Designing a minibinder against D-glycero-beta-D-manno-heptose 1-phosphate adenylyltransferase

Target sequence: MINTQSKIFENLPPALEVIHQWQAAGDKIVFTNGCFDILHLGHVDHLEKARHLGNKLVLGLNTDSSICRLKGPERPLQDEMSRARVMASLLFVDMVILFSEDTPYELIAAIKPDILVKGDDYAIENIVGHDIVQKNGGIVKTITLVQGYSTTRIIEKIKKQIKS

Starting binder sequence: GPPPANRGEIAILEVERASLKAKMQAIVDELEKVLESDDYEYKNYLKNRGLGYIAQLQAVNAKIAALQ

The two are predicted to dock like this:
């Protein structure tokens, strides 16, 4: 039976127990993280591609308190359990784990994923946790974003076309 | 001016063009709002939507030009 609530972990030890069972079965663990305050197609595409790199996708999800610190007091628009339940409903997300730290470093250190994923606008050496993953024999991978256009250049391109 | 037979079709296309420009302006407004954020997935979503609207606008402009 489908049970999206069972994919959601507020505490690390029970999540690790599941992750360790997956690893013992030979599953490759993919890890990525984010706030996911409002879900859109770009998030879905990114996460689906991330899942295809391995056998299980573990999503580190920022708590409300960590988002407030990172993005200011008007964020998040949706509370952490709502965001977690939405993300757990995605077919290609196998686990959602909440974290309150400003970065996912401690979470990555505990999980030791086989594949750590971010968007391709990051240099590998700047991805939080790259050192841990590479030292443990894992891979740090980026997923291709829209190439050739900074946000400012896209804004300029759209404005030019509106005027035409 | 355009041939009389084409004026109604041009008027419909002009409404579509205005609608596309409004959607494009909404994309610009949202991108400017999130310009300094590190939500790169959301920014890429908005960029892709904007590029799609550009393609649609160019097609509408070409149709209008062909009817004139």
């Amino acid at each position: 039976m489908i049970n999206t609530q069972s994919k959601i972990f507020e505490n690390l030890p029970p999540a690790l127990e599941v992750i360790h069972q997956w690893q013992a079965a030979g599953d490759k663990i993919v890890f990525t993280n984010g706030c996911f305050d409002i879900l859109h197609l770009g998030h879905v595409d990114h996460l689906e591609k991330a899942r295809h790199l391995g056998n299980k996708l573990v999503l580190g999800l920022n708590t409300d308190s960590s988002i407030c610190r990172l993005k200011g007091p008007e964020r998040p628009l949706q509370d952490e359990m709502s965001r977690a339940r939405v993300m757990a409903s995605l077919l290609f997300v196998d686990m959602v784990i909440l974290f309150s730290e400003d970065t996912p470093y401690e979470l990555i250190a505990a999980i030791k994923p086989d594949i750590l994923v971010k968007g391709d606008d990051y240099a590998i050496e700047n991805i939080v946790g790259h050192d841990i993953v590479q030292k443990n024999g894992g891979i740090v991978k980026t997923i291709t974003l829209v190439q050739g256009y900074s946000t400012t250049r896209i804004i300029e391109k759209i404005k030019k076309q509106i005027k035409s | 001016g355009p041939p009389p037979a084409n004026r109604g079709e041009i008027a419909i296309l002009e409404v579509e063009r205005a609608s596309l420009k409004a959607k494009m302006q909404a994309i610009v407004d949202e991108l400017e709002k999130v310009l300094e954020s590190d939500d790169y997935e959301y920014k890429n979503y908005l960029k892709n939507r904007g590029l799609g609207y550009i393609a649609q606008l160019q097609a509408v402009n070409a149709k209008i030009a062909a009817l004139q």

All structures and binding outcomes described here were computed, not measured.

1. The first design combined K21F and E32N in binder helix 1 with Q58H in helix 2. K21 had hydrogen-bonded to the backbone of target I162 and S164, E32 had touched target I155 and formed a salt bridge with K159, and Q58 had only grazed target Q161. The predicted consequence was greatly weakened binding. No reliable pose emerged. Losing the polar links along helix 1 is a plausible cause, though the edits were not tested separately.

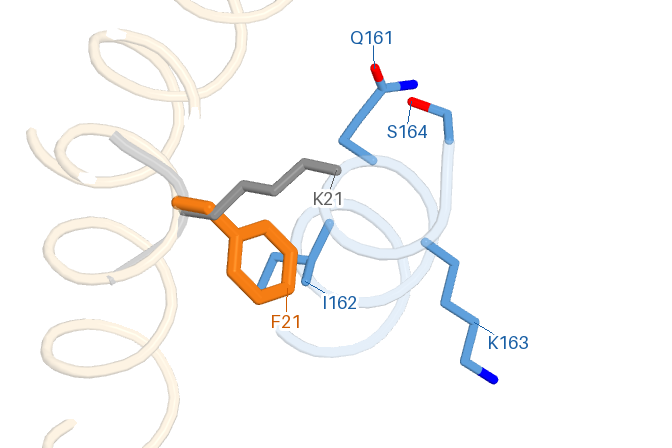
K21F overlaid on the earlier pose near target Q161, I162, K163 and S164, with the old side chain gray, the new one orange and target residues blue. Throughout, dashed lines are the polar contacts of just the one model drawn; the description keeps to bonds found in a majority of the models.

2. G50Y and N61L both fell in helix 2, where G50 had just brushed target I158 and N61 had no consistent partner. Set against the current lead, still the starting design, this variant was a much weaker binder in the prediction. Its placement on the target was uncertain. Glycine lets a helix approach another surface closely, so there may have been no room for a tyrosine ring.

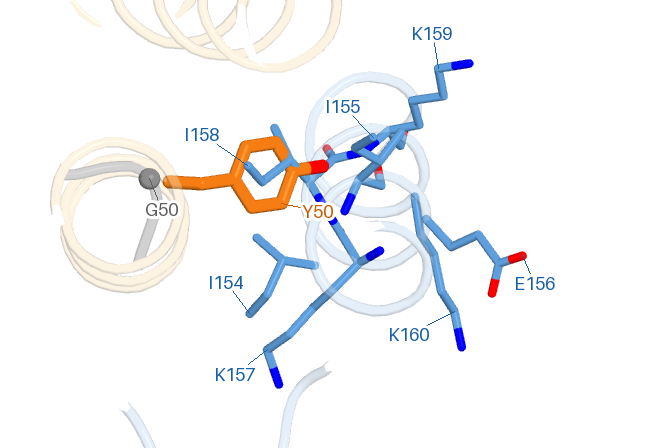
G50Y overlaid on the earlier pose, beside target I154 through K160.

3. Y42I and L51V shrank two helix 2 side chains, which had rested on target H40 and on target I154 and K157, respectively. In the current lead, the pair seemed inconsequential for predicted binding and was not kept. Binder I42 touched target H40 and H43, and V51 met target V146, while binder D39 lost its hydrogen bond to target H43. Smaller hydrophobic residues appeared tolerable here, perhaps because gains and losses balanced.

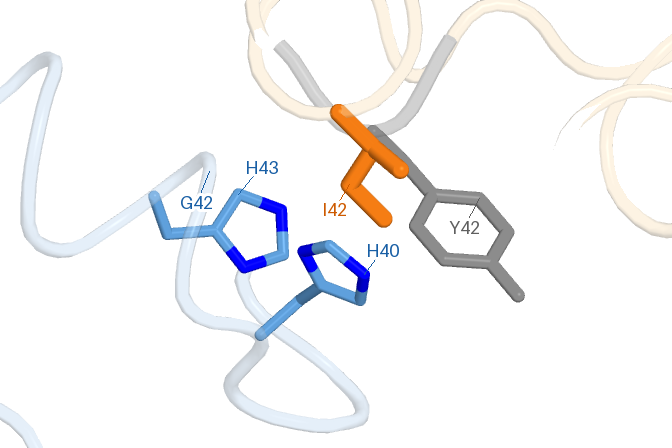
Y42I with target H40, G42 and H43.

4. Y40Q and L51P replaced the helix 2 tyrosine lying against target D121 and Y122 and the leucine on target I154 and K157. The modelled interaction with the target suffered, and no dependable pose was found. Proline lacks the backbone NH needed for helical hydrogen bonding, which could explain why position 51 accepted valine yet did poorly here. Removing the Y40 ring may also have contributed.

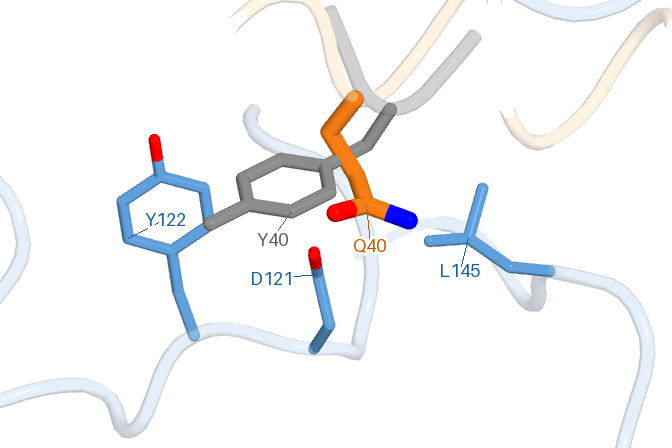
Y40Q overlaid on the earlier pose, near target D121, Y122 and L145.

5. L35I, in the loop between the binder's helices, came with N44E and I54L in helix 2. L35 had contacted target T151, N44 target L145 and V146, and I54 target K157, I158 and Q161. Introducing these edits decreased predicted affinity. The pose was too uncertain to assign contacts. Glutamate may have been too long for position 44, or leucine the wrong shape for position 54.

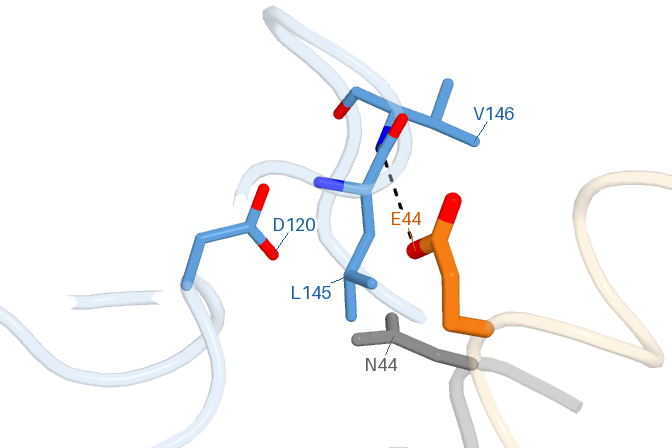
N44E with target D120, L145 and V146.

6. E41M and N44D changed neighboring turns of helix 2. E41 had lain against target H43 and H46, hydrogen-bonding to the latter, and N44 against target L145 and V146. The edits rendered the binder far more potent in predicted binding, and this design became the current lead. M41 kept both histidine contacts and reached target F36. D44 hydrogen-bonded to target H46, T144 and the backbone of L145. Methionine probably suited the aromatic patch while the short aspartate took over bonding to H46, but the credit belongs to the pair.

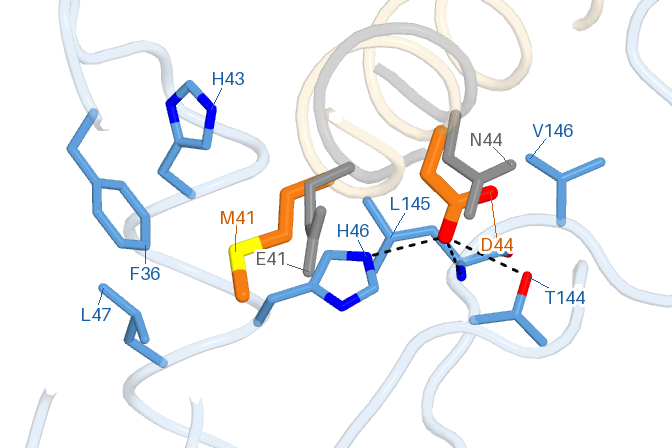
E41M and N44D with target F36, H43, H46, L47, T144, L145 and V146.

7. M24W in helix 1 was paired with Y40H in helix 2. M24 had nestled among target I158, Q161 and I162, and Y40 now sat against target K118 and G119. The computed consequence was sharply weakened binding, with no trustworthy pose. Rigid tryptophan may have overfilled a space that flexible methionine fitted, and histidine may have offered too little nonpolar surface to replace tyrosine.

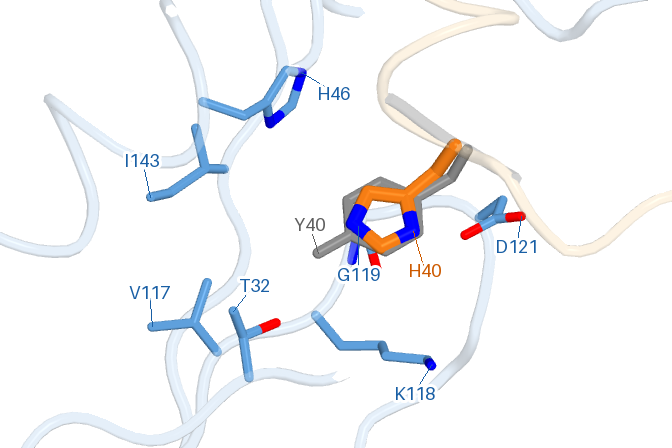
Y40H overlaid on the earlier pose, near target H46, K118, G119 and D121.

8. D44W and Y45L replaced the helix 2 aspartate bonded to target H46, T144 and L145, and the adjacent tyrosine on target L41 and G42. Compared with the current lead, the variant was predicted to be a weaker binder. W44 retained the backbone hydrogen bond to target L145 and touched G42 and V146, but lost the bonds to H46 and T144. Binder L45 shifted to target H40. Extra bulk apparently did not repay the lost polar and aromatic contacts, although other contacts rearranged too.

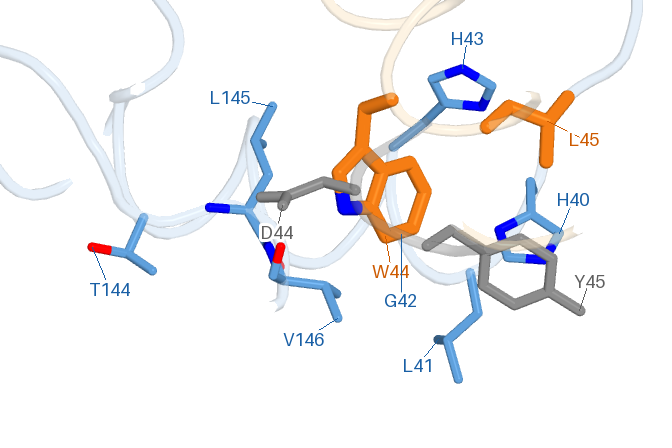
D44W and Y45L with target H40 through H43 and T144 through V146.

9. D44S shortened that same hydrogen-bonding aspartate, while G50L added a side chain where helix 2 skimmed target I158. Placed in the current lead, these edits seemed highly unfavorable to predicted binding. The binder could not be positioned with confidence. Serine may have been unable to reproduce the aspartate's bonds, and the result echoed design 2 in suggesting crowding at position 50, though neither design isolated that position.

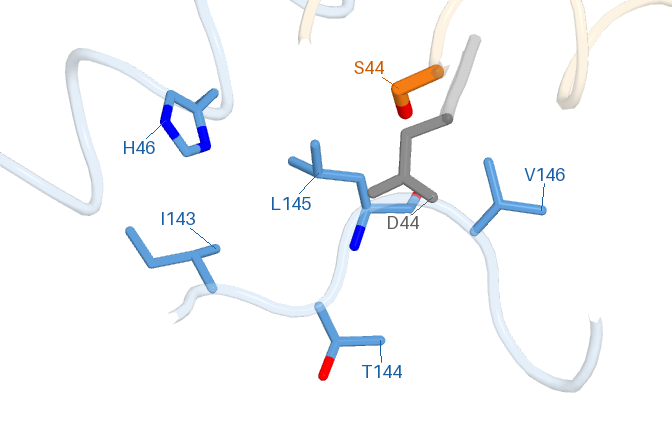
D44S with target H46 and I143 through V146.

10. L20I altered a helix 1 residue with no lasting target contact, and N48S trimmed a helix 2 residue that leaned on target V146. The predicted interaction benefited, and both edits were carried forward. I20 still had no regular partner, S48 scarcely reached target V146, and binder D39 let go of target H43. These contacts do not explain the gain.

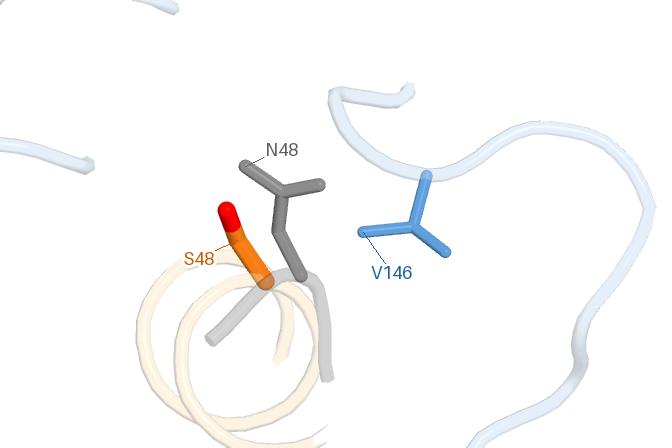
N48S with target V146.

11. Q25Y changed a helix 1 residue resting on target I162. It came with K47S in helix 2, where the lysine had stretched along target V146, T151 and I154 and hydrogen-bonded to the backbone of Y149. Introducing the pair lowered computed affinity. Y25 still touched target I162, but S47 lost target T151 and the Y149 bond, and binder K21 lost its bond to target S164. Serine was probably too short to do lysine's double job of packing and hydrogen bonding.

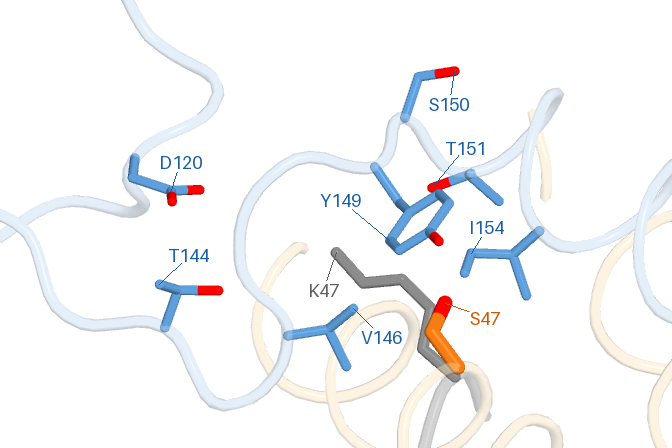
K47S with target V146, Y149, T151 and I154.

12. M41R and I54M were both in helix 2. M41 had been seated against target F36, H43 and H46, and I54 against target K157, I158 and Q161. The edits left the binder far less potent in modelled binding. M54 kept the same partners, whereas R41 made no stable target contact and binder D44 parted from target H46. This points toward position 41, where a long, positively charged side chain likely fitted the aromatic patch poorly.

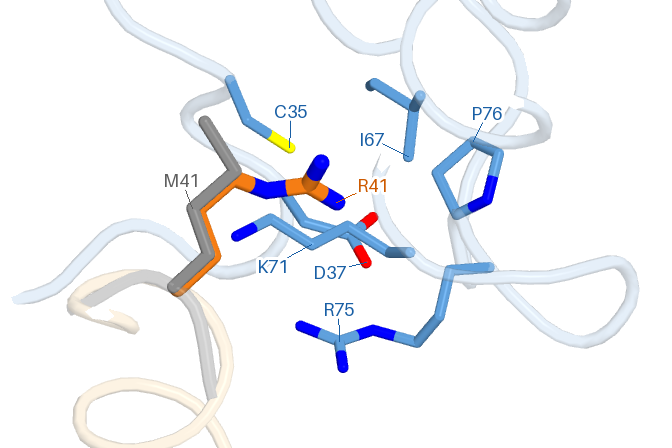
M41R, with the old binder overlaid on the new pose, near target C35, D37, I67, K71, R75 and P76.

13. L31F and L57F enlarged a helix 1 leucine touching target T151 and I155 and a helix 2 leucine touching target Q161. The expected consequence was weakened binding. Both rings kept those partners, but binder K21, Q25 and E32 lost contacts with target S164, I162 and I155, respectively. The larger side chains may have nudged helix 1 out of its close fit.

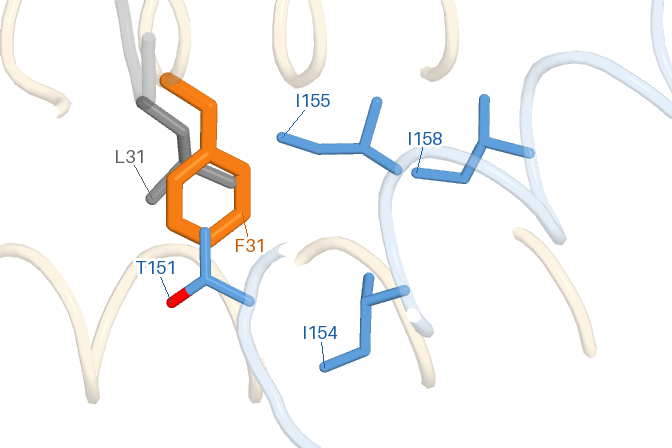
L31F with target T151, I154, I155 and I158.

14. L35I in the loop was combined with S48L and A59V in helix 2. L35 had touched target T151, S48 had hardly reached target V146, and A59 had no persistent contact. Set against the current lead, the variant was a stronger predicted binder and replaced it. I35 stayed on target T151, V59 remained without a partner, and L48 settled against target L145 and V146. That added hydrophobic packing is the likeliest explanation, though no design tested it alone.

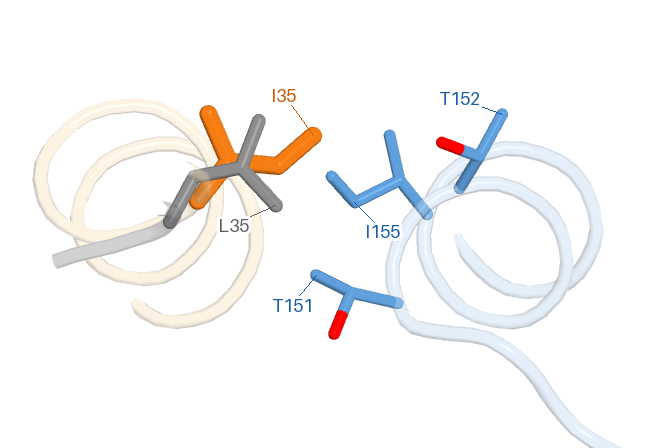
L35I with target T151, T152 and I155.

15. P3S changed a residue in the binder's N-terminal loop that had no regular target contact, and Y40E replaced the helix 2 ring now lying on target H46, K118 and G119. In the current lead, the pair appeared strongly unfavorable to computed binding. S3 gained no partner, while E40 lost the ring's packing and sat near target D120 and D121. Repulsion between like charges probably compounded that loss.

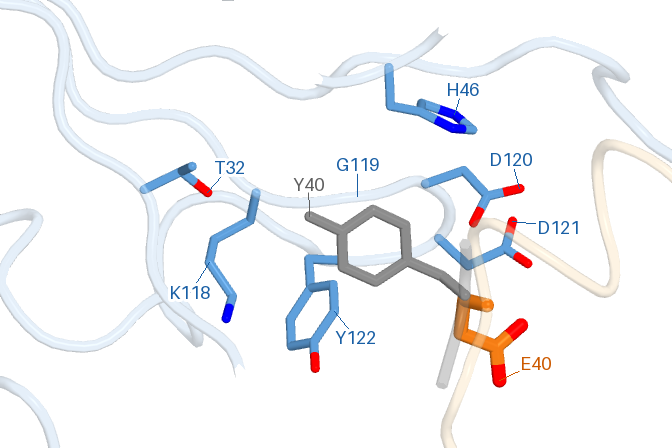
Y40E with target H46, K118, G119, D120 and D121.

16. E32Q neutralized the helix 1 glutamate that touched target I155 and paired with K159. K47D reversed the charge of the helix 2 lysine that lay along target V146, T151 and I154 and bonded to the Y149 backbone. The predicted interaction suffered badly, leaving no credible pose. Glutamine cannot form a salt bridge, and aspartate lacks lysine's reach and hydrogen-bond donor, so either edit could have been responsible.

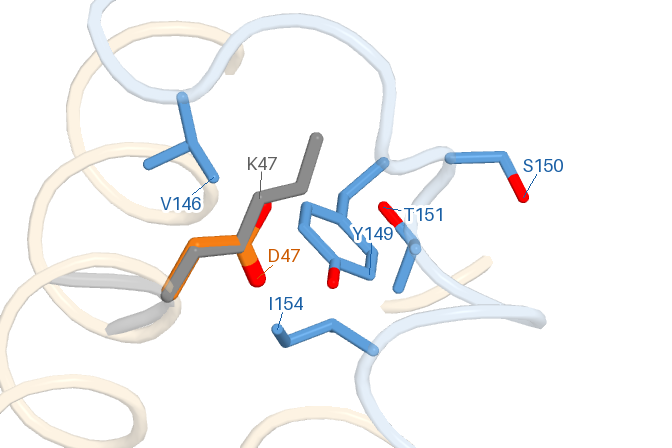
K47D overlaid on the earlier pose, near target V146, Y149, S150, T151 and I154.

The best overall was design 14, which carried L20I, L35I, E41M, N44D, N48L and A59V relative to the starting binder and was predicted to bind far better.

Final binder sequence: GPPPANRGEIAILEVERASIKAKMQAIVDELEKVIESDDYMYKDYLKLRGLGYIAQLQVVNAKIAALQ

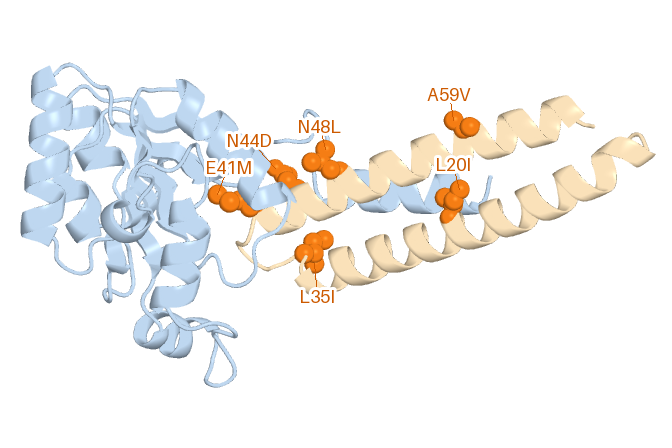
The final complex, with the target pale blue, the binder pale orange and side chains that differ from the start as orange spheres.

The predictions favored a binder that covered two neighboring surfaces. At the target's aromatic patch and adjacent loop, they preferred a flexible hydrophobic residue at binder position 41, against target F36, H43, H46 and L47, together with a short hydrogen-bond acceptor at 44 for target H46 and the L145 backbone. Methionine and aspartate jointly gave the largest predicted gain. Around them, the favored binder had tyrosine at 40, a long lysine at 47 reaching the target Y149 backbone, and leucine at 48 on target L145 and V146.

Along the target helix from T151 to I162, the predictions favored moderately sized nonpolar side chains at binder positions 24, 28, 31, 51, 54 and 57, supported by the backbone bonds from binder K21 and the salt bridge from binder E32 to target K159. They disfavored designs with bulk at binder position 50, aromatic rings at 24, 31 or 57, proline within helix 2, arginine at 41, or acidic residues at 40 or 47. Every design changed several residues at once, so these single-position preferences remain inferences.